# Minibinder variants against a BLUF domain-containing protein

The target is a BLUF domain-containing protein from Sphingomonadales.

Target sequence: MISQYVYISTAQGLSRDQVQAILDSCARNNVEHGVTGLLLYNGRNFLQLLEGDKVAVDQLMTIIEKDPRHAGLAILHKGEVDARVCPDWAMKWIAISDAFDLRQERLEEDLPKAVDPAIHKIVMNFAMLN

Starting binder: SRRKLIKLIKYLEEKEEQYKRAGDQDRANTMIVLIVLLDQIKDAEEKGKEEVEKYLDILEKAKKRAEKDIRKKVKKLIELYRKELQ

Backbone model:
């Protein structure tokens, strides 16, 4: 069983380089804890999926929730699945298209197909709110 | 309770826009979190009691960042859903 958390945090107005730096930091932490995931940024907030062994993910989430640097953090989903949806990525950055009318289609193409319908809906709602 | 949930979502959408126009990004973001969770509860009704309870628990924690009047509205909705699940 693989445990999953989806959470949102506040990070208004970041440049592409700043998002990449956060991605790199998340990837390093995920490798350290044996965790994989994905990240989206909508100009105001990050949406992140973390997945891995239950003990490892629960411990990482406790650290993240207590870290004062994680402003505005809120958990949106907890779940369990049989297999990881991002097994090859410590953190996969999935871009939200600037072309609003193509955003849903492009995001559908980029999301791993194994993603639980509940998480899929959270991601789509998140992308459309900006 | 579904009607009250949809009404609350619309109210929070109006509050989010108000906070955003006022430059209050923290409160606007809190509205976004609550709206997403309420929408998940709406869909979870078709999946059963356990799924609804899961999102109600998450919503309980999330509402604590909201202003008192909004927190009260969310609390009342949670109580209504939990009563109906019995």
């Amino acid at each position: 069983m693989i445990s999953q958390y989806v959470y949102i945090s506040t990070a208004q107005g970041l440049s592409r380089d700043q998002v990449q730096a956060i991605l790199d930091s998340c990837a390093r932490n995920n490798v350290e804890h044996g965790v994989t995931g994905l990240l989206l940024y909508n100009g105001r907030n990050f949406l992140q999926l973390l997945e891995g062994d239950k003990v490892a993910v629960d411990q990482l989430m406790t650290i993240i929730e207590k870290d004062p640097r994680h402003a505005g953090l809120a958990i949106l989903h907890k779940g369990e699945v049989d297999a990881r949806v991002c097994p090859d990525w410590a953190m996969k950055w999935i871009a939200i298209s600037d072309a609003f009318d193509l955003r849903q289609e492009r995001l559908e193409e980029d999301l791993p197909k194994a993603v639980d319908p509940a998480i899929h809906k959270i991601v789509m709602n998140f992308a459309m709110l900006n | 309770s579904r009607r009250k949930l949809i009404k609350l979502i619309k109210y929070l959408e109006e509050k989010e826009e108000q906070y955003k126009r006022a430059g209050d990004q923290d409160r606007a973001n809190t509205m976004i979190v609550l709206i997403v969770l309420l929408d998940q509860i709406k869909d979870a009704e078709e999946k059963g009691k356990e799924e609804v309870e899961k999102y109600l628990d998450i919503l309980e924690k999330a509402k604590k960042r909201a202003e008192k009047d909004i927190r009260k509205k969310v609390k009342k909705l949670i109580e209504l859903y939990r009563k109906e699940l019995q």

All structures and effects on binding described here come from computation, not from measurement.

## 1. Q40→E + I58→R

Computed binding goes down sharply with Q40→E + I58→R. In the starting binder, Q40 on helix 2 rests against target I122, and I58 on helix 3 against target L76 and H77. The variant has no reliably modelled binding position. Charges probably suit these largely nonpolar contacts poorly, though the pair cannot show which mutation is responsible.

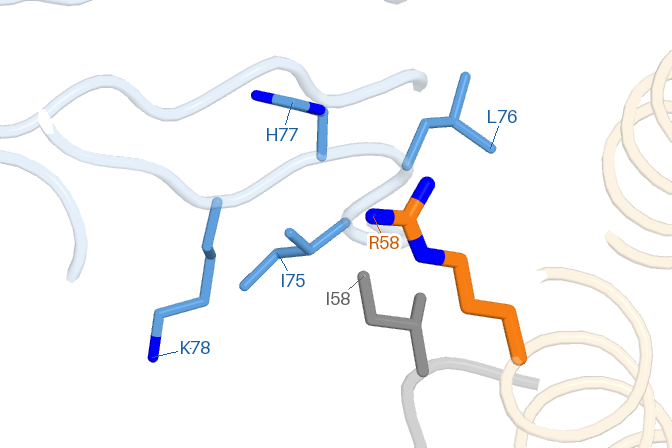
I58→R near target I75, L76, H77 and K78, with the old side chain gray, the new one orange and target residues blue. In every panel, a dashed line is a polar contact in that particular model; a bond that most other predictions lack is treated as absent in the text.

## 2. I58→N

I58→N alone has a strongly negative predicted effect. Asparagine replaces the isoleucine lying against target L76 and H77, and again no convincing complex emerges. Even an uncharged polar residue is costly here, suggesting a need for nonpolar surface.

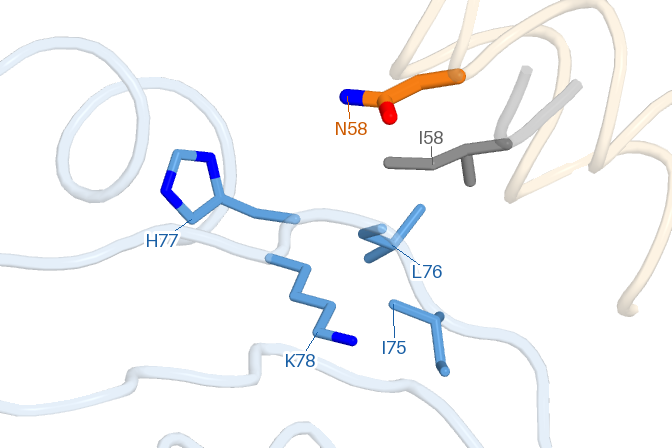
I58→N beside target I75, L76, H77 and K78.

## 3. K61→H

K61→H leaves computed binding about the same. Neither side chain at this helix 3 position touches the target consistently, which probably explains the tolerance. The starting binder remains the working design.

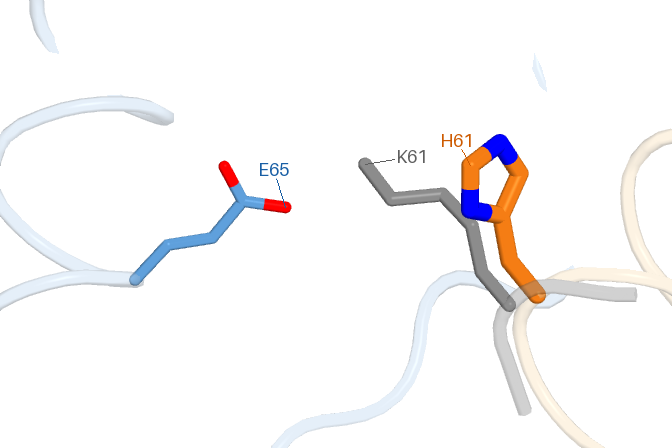
K61→H shown with target E65.

## 4. N29→Q + K54→R

The predicted effect of N29→Q + K54→R is neutral. On helix 2, glutamine keeps asparagine's hydrogen bonds to target T10 and N45 and adds one to the G72 backbone. On helix 3, arginine bonds to the target's K78 backbone, as lysine does. Neither conservative mutation is kept.

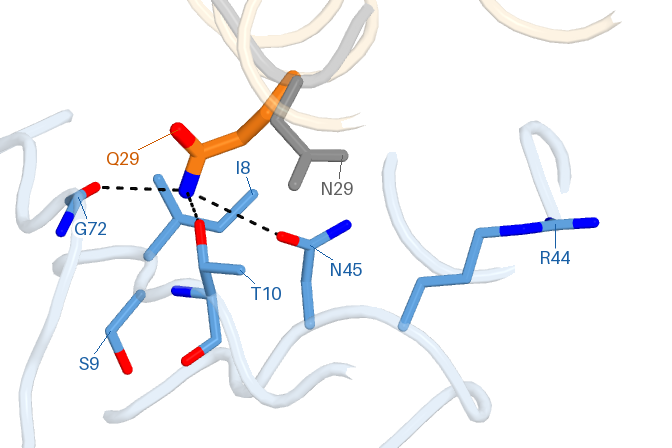
N29→Q among target I8, T10, N45 and G72.

## 5. V36→N

With V36→N, computed binding goes down steeply. The helix 2 valine sits against target I122, whereas the asparagine variant cannot be placed with confidence. Burying an amide there would likely cost hydrogen bonds to water without replacing them.

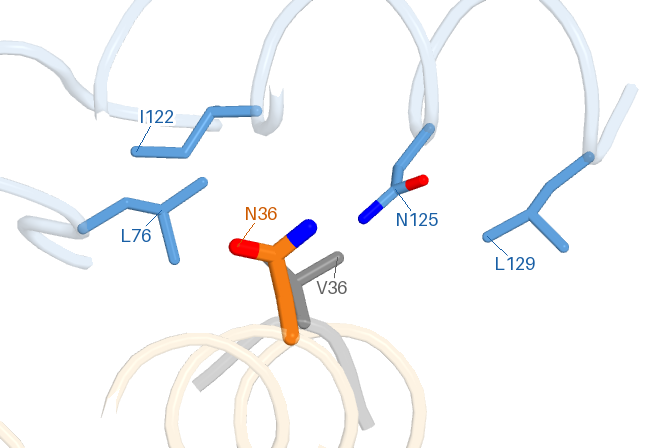
V36→N near target L76, I122, N125 and L129.

## 6. E16→Q

E16→Q has a positive predicted effect and enters the working design. The helix 1 glutamate has no lasting target contact, but glutamine hydrogen-bonds to the backbone of target L129, plausibly because its amide can donate where a carboxylate cannot. Binder K20 also gains contact with target R44, and binder I35 with target L129.

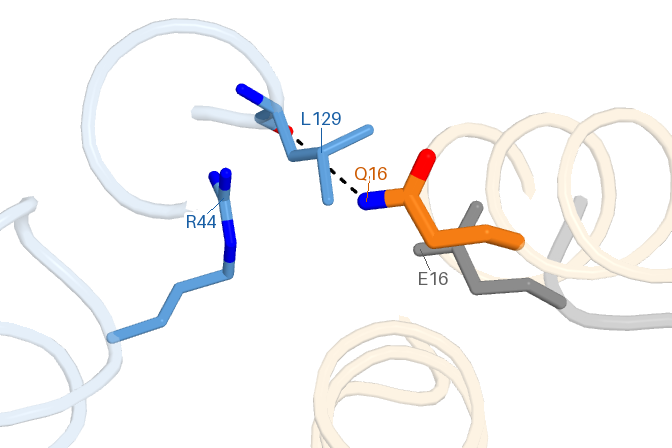
E16→Q with target R44 and L129.

## 7. D39→S + D43→Y

Computed binding goes down with D39→S + D43→Y. Both helix 2 aspartates form salt bridges with target K121, and D39 also hydrogen-bonds to target N125. Serine only grazes N125, while tyrosine leans on target A118 and K121. Binder Q16 loses its backbone bond too. The ring's packing apparently cannot make up for the lost polar interactions.

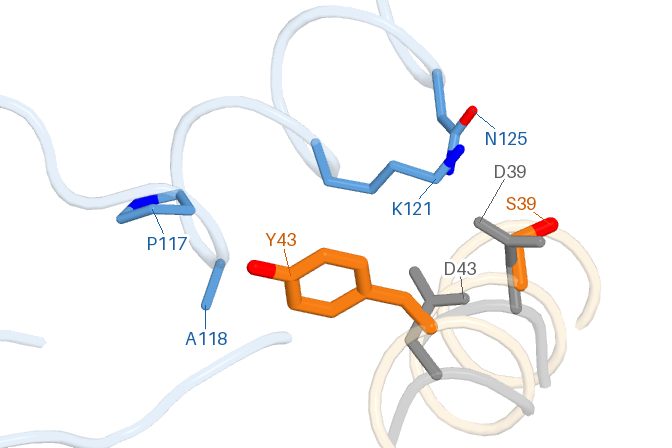
D39→S + D43→Y near target P117, A118, K121 and N125.

## 8. I32→F

With I32→F, computed binding goes up greatly, and the mutation is carried forward. On helix 2, isoleucine contacts only target L129, while phenylalanine reaches I8, N125 and F126 as well. The larger ring seems to fill a mostly hydrophobic pocket.

Elsewhere, binder Q40 gains hydrogen bonds to target H77 and the L76 backbone, and binder Y55 settles against H77. The contacts gained by binder Q16 and K20 in variant 6 disappear.

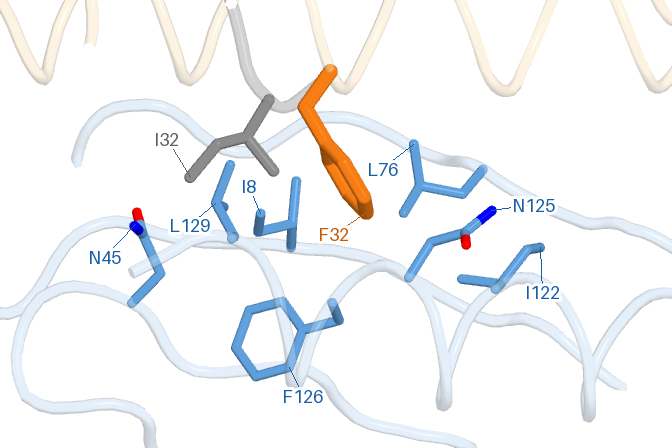
I32→F among target I8, L76, N125, F126 and L129.

## 9. V36→I

V36→I makes little difference to computed binding and is not kept. Isoleucine preserves valine's contacts, now with target L76 and I122, and extends to N125. The site appears to accept a slightly larger aliphatic group without rewarding it.

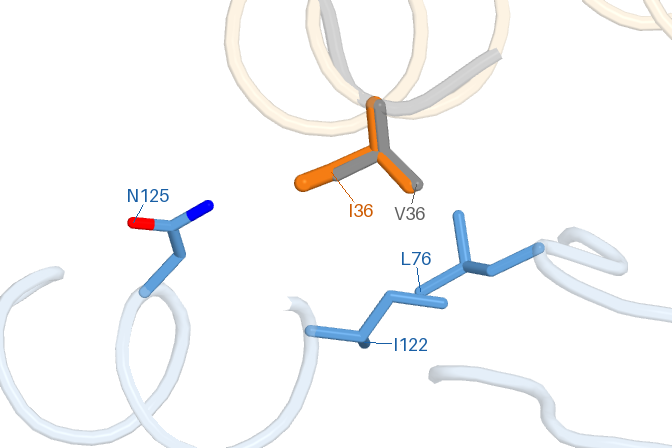
V36→I beside target L76, I122 and N125.

## 10. Q25→M + K54→Q

For Q25→M + K54→Q, the predicted effect is neutral, so the working design stands. Methionine on helix 2 lies against target R44 just as glutamine does. Binder Q54 retains the bond to the target's K78 backbone and also rests against that residue. Lysine, arginine and glutamine all make this bond, so charge seems unnecessary for it.

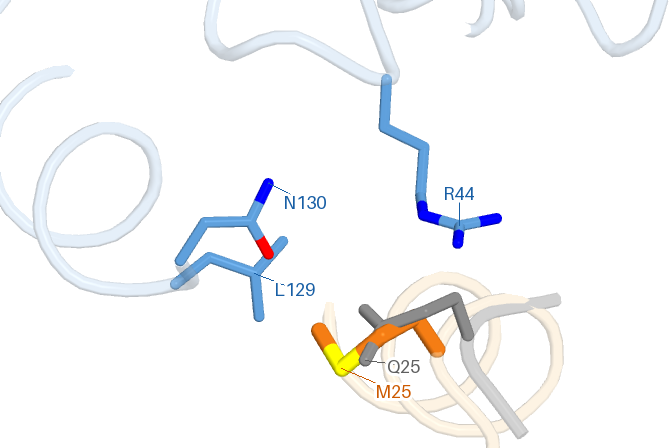
Q25→M near target R44, L129 and N130.

## 11. D39→R

D39→R sends computed binding far down. The salt bridge to target K121 vanishes, and arginine merely brushes target N125. Binder Q40 and Y55 also lose hydrogen bonds to the target's L76–K78 stretch. Together with variant 7, this suggests that K121 needs an acidic partner.

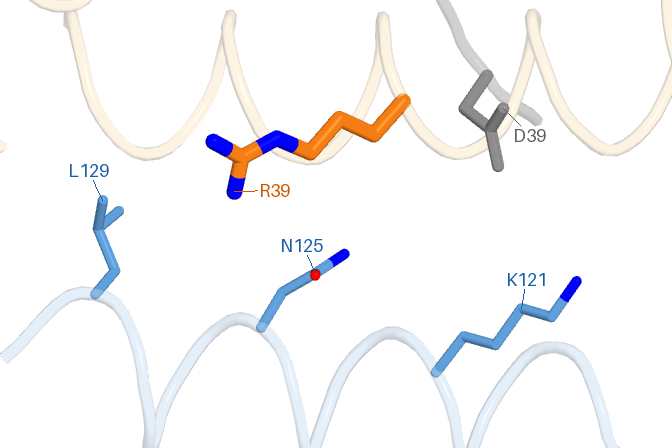
D39→R with target K121, N125 and L129.

## 12. Y55→E

The predicted effect of Y55→E is strongly negative. The helix 3 tyrosine lies against target H77 and hydrogen-bonds to both it and the K78 backbone. Glutamate holds no stable contact, and binder Q40 and K54 lose bonds to the same strand. It probably lacks the reach, flat surface and hydrogen-bond donor that tyrosine offers.

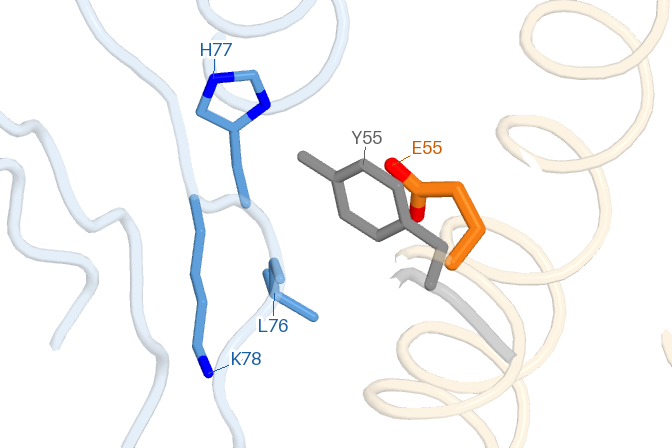
Y55→E beside target L76, H77 and K78.

## 13. F32→L

Computed binding goes down markedly with F32→L. Leucine still meets target F126 and L129 but gives up I8 and N125. As with the original isoleucine, being hydrophobic does not seem enough without the ring's size and shape.

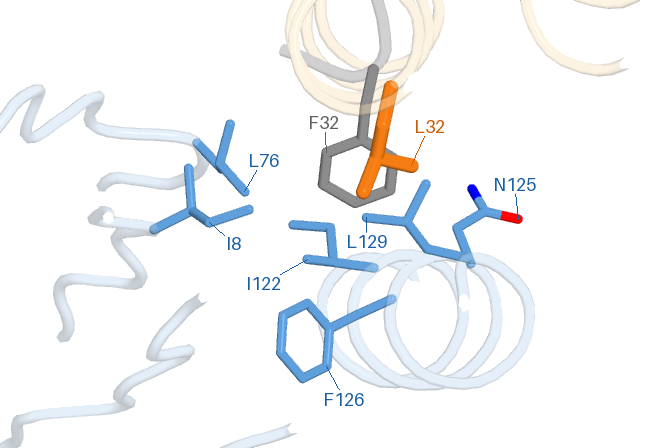
F32→L among target I8, N125, F126 and L129.

## 14. N29→L + V36→F

N29→L + V36→F has a large negative predicted effect. Binder N29 now only skims target T10, N45 and L129, while leucine fits against I8 and N45. Phenylalanine adds target K121 to valine's contacts with L76 and I122. However, binder Q40 loses its strand hydrogen bonds, and binder Y55 its packing with target H77. The bulky ring may wedge the surfaces apart, but neither mutation is tested alone.

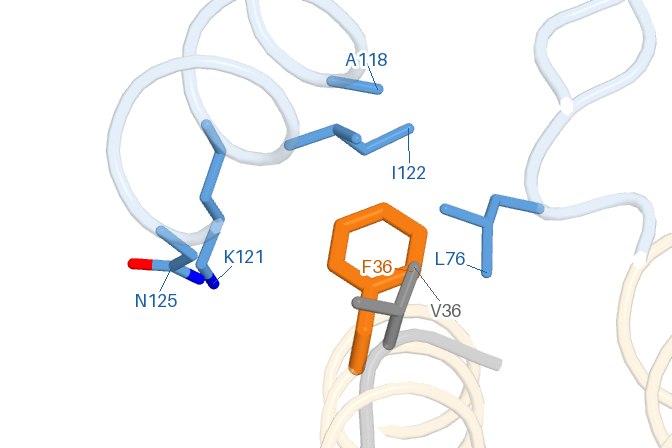
V36→F near target L76, K121 and I122.

## 15. N29→K + I58→F

Computed binding goes up with N29→K + I58→F, and both join the working design. In place of asparagine's glancing contacts, lysine runs along target I8 and hydrogen-bonds to T10 and the G72 backbone, a good match for a long chain ending in an amine. Binder I58 at this stage contacts target I75, and phenylalanine adds K78. Binder F32 also reaches target L76, and binder K20 bonds to the target's M128 backbone, although binder Y55 and R65 each give up a hydrogen bond. Either mutation, or both, could supply the gain.

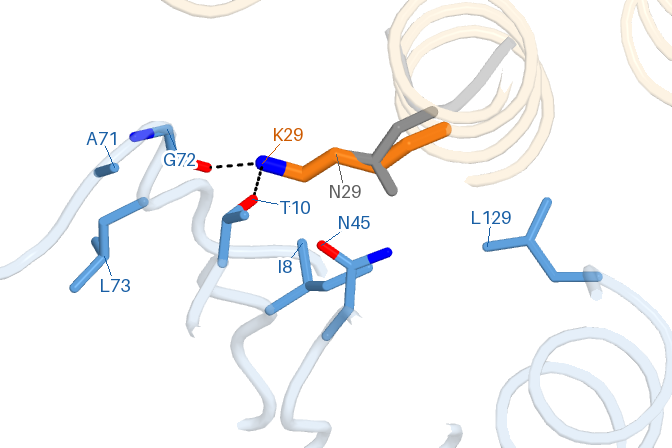
N29→K among target I8, T10, N45 and G72.

## 16. F58→R

The predicted effect of F58→R is negative. Arginine keeps contact with target I75 but not K78. Binder K54 also loses its hold on K78, and binder Y55 its packing with target H77. This again suggests that position 58 favors a hydrophobic residue.

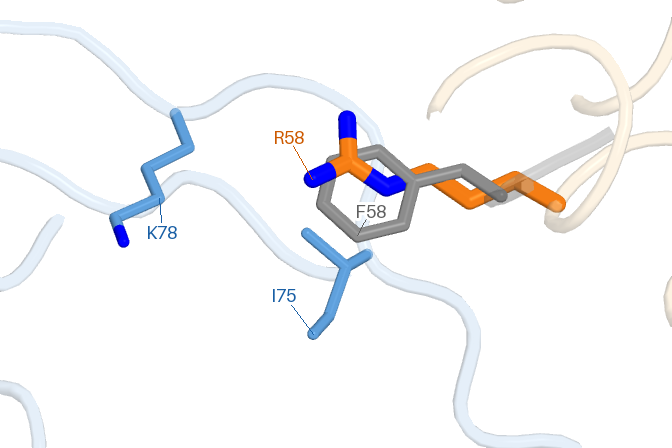
F58→R beside target I75 and K78.

## 17. F32→Y

Computed binding holds roughly steady with F32→Y, so phenylalanine stays. Tyrosine keeps the ring's contacts with target I8, L76, N125, F126 and L129 and adds a hydrogen bond to the I122 backbone. That bond may only repay the cost of burying a hydroxyl.

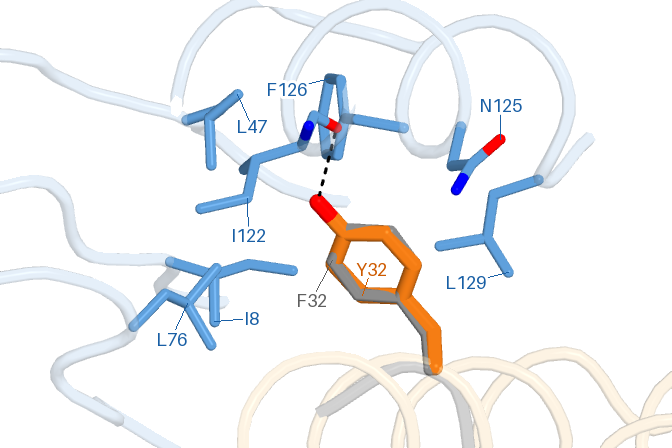
F32→Y among target I8, L76, I122, N125, F126 and L129.

## 18. F32→A

F32→A drives computed binding down sharply. Of the ring's target contacts, alanine retains only L129, and the binder shifts position. Other interactions break, including the salt bridge from binder D26 to target R44, so the ring likely anchors the wider interface.

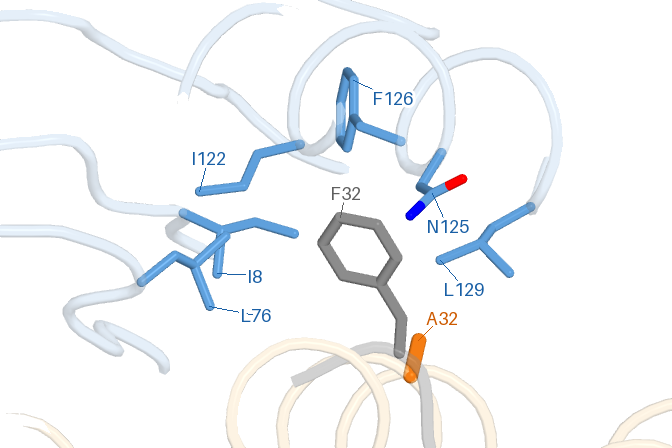
F32→A near target I8, L76, N125, F126 and L129.

## The final design and what the target wants

The best design is variant 15, which carries E16→Q + N29→K + I32→F + I58→F. Its complex is modelled with confidence, and its predicted binding is far better than that of the starting binder.

Final sequence: SRRKLIKLIKYLEEKQEQYKRAGDQDRAKTMFVLIVLLDQIKDAEEKGKEEVEKYLDFLEKAKKRAEKDIRKKVKKLIELYRKELQ

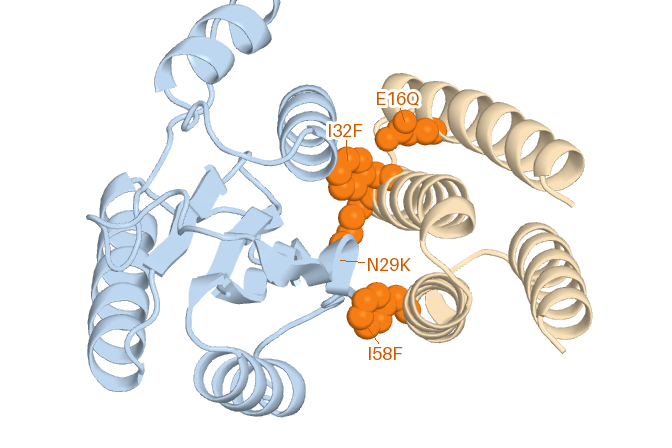
The final complex, with the target pale blue, the binder pale orange and side chains that differ from the start as orange spheres.

The predictions favor an aromatic anchor, F or Y, at binder position 32, in the pocket lined by target I8, L76, N125, F126 and L129. Nearby, they favor V or I at binder 36 against target L76 and I122, and aspartate at binder 39 opposite target K121.

Along the target's I75–K78 strand, the preferred binder has a hydrophobic residue at 58, tyrosine at 55 and hydrogen-bonding side chains at 40 and 54. Glutamine is favored over glutamate at binder 16, while the benefit of K29 is seen only together with F58. Binder positions 25, 54 and 61 tolerate the mutations tried.

In the binder, the predictions argue against smaller aliphatic residues at 32, polar residues at 36 or 58, a positive charge at 39 and glutamate at 55. Replacing both D39 and D43, or combining L29 with F36, also lowers computed binding.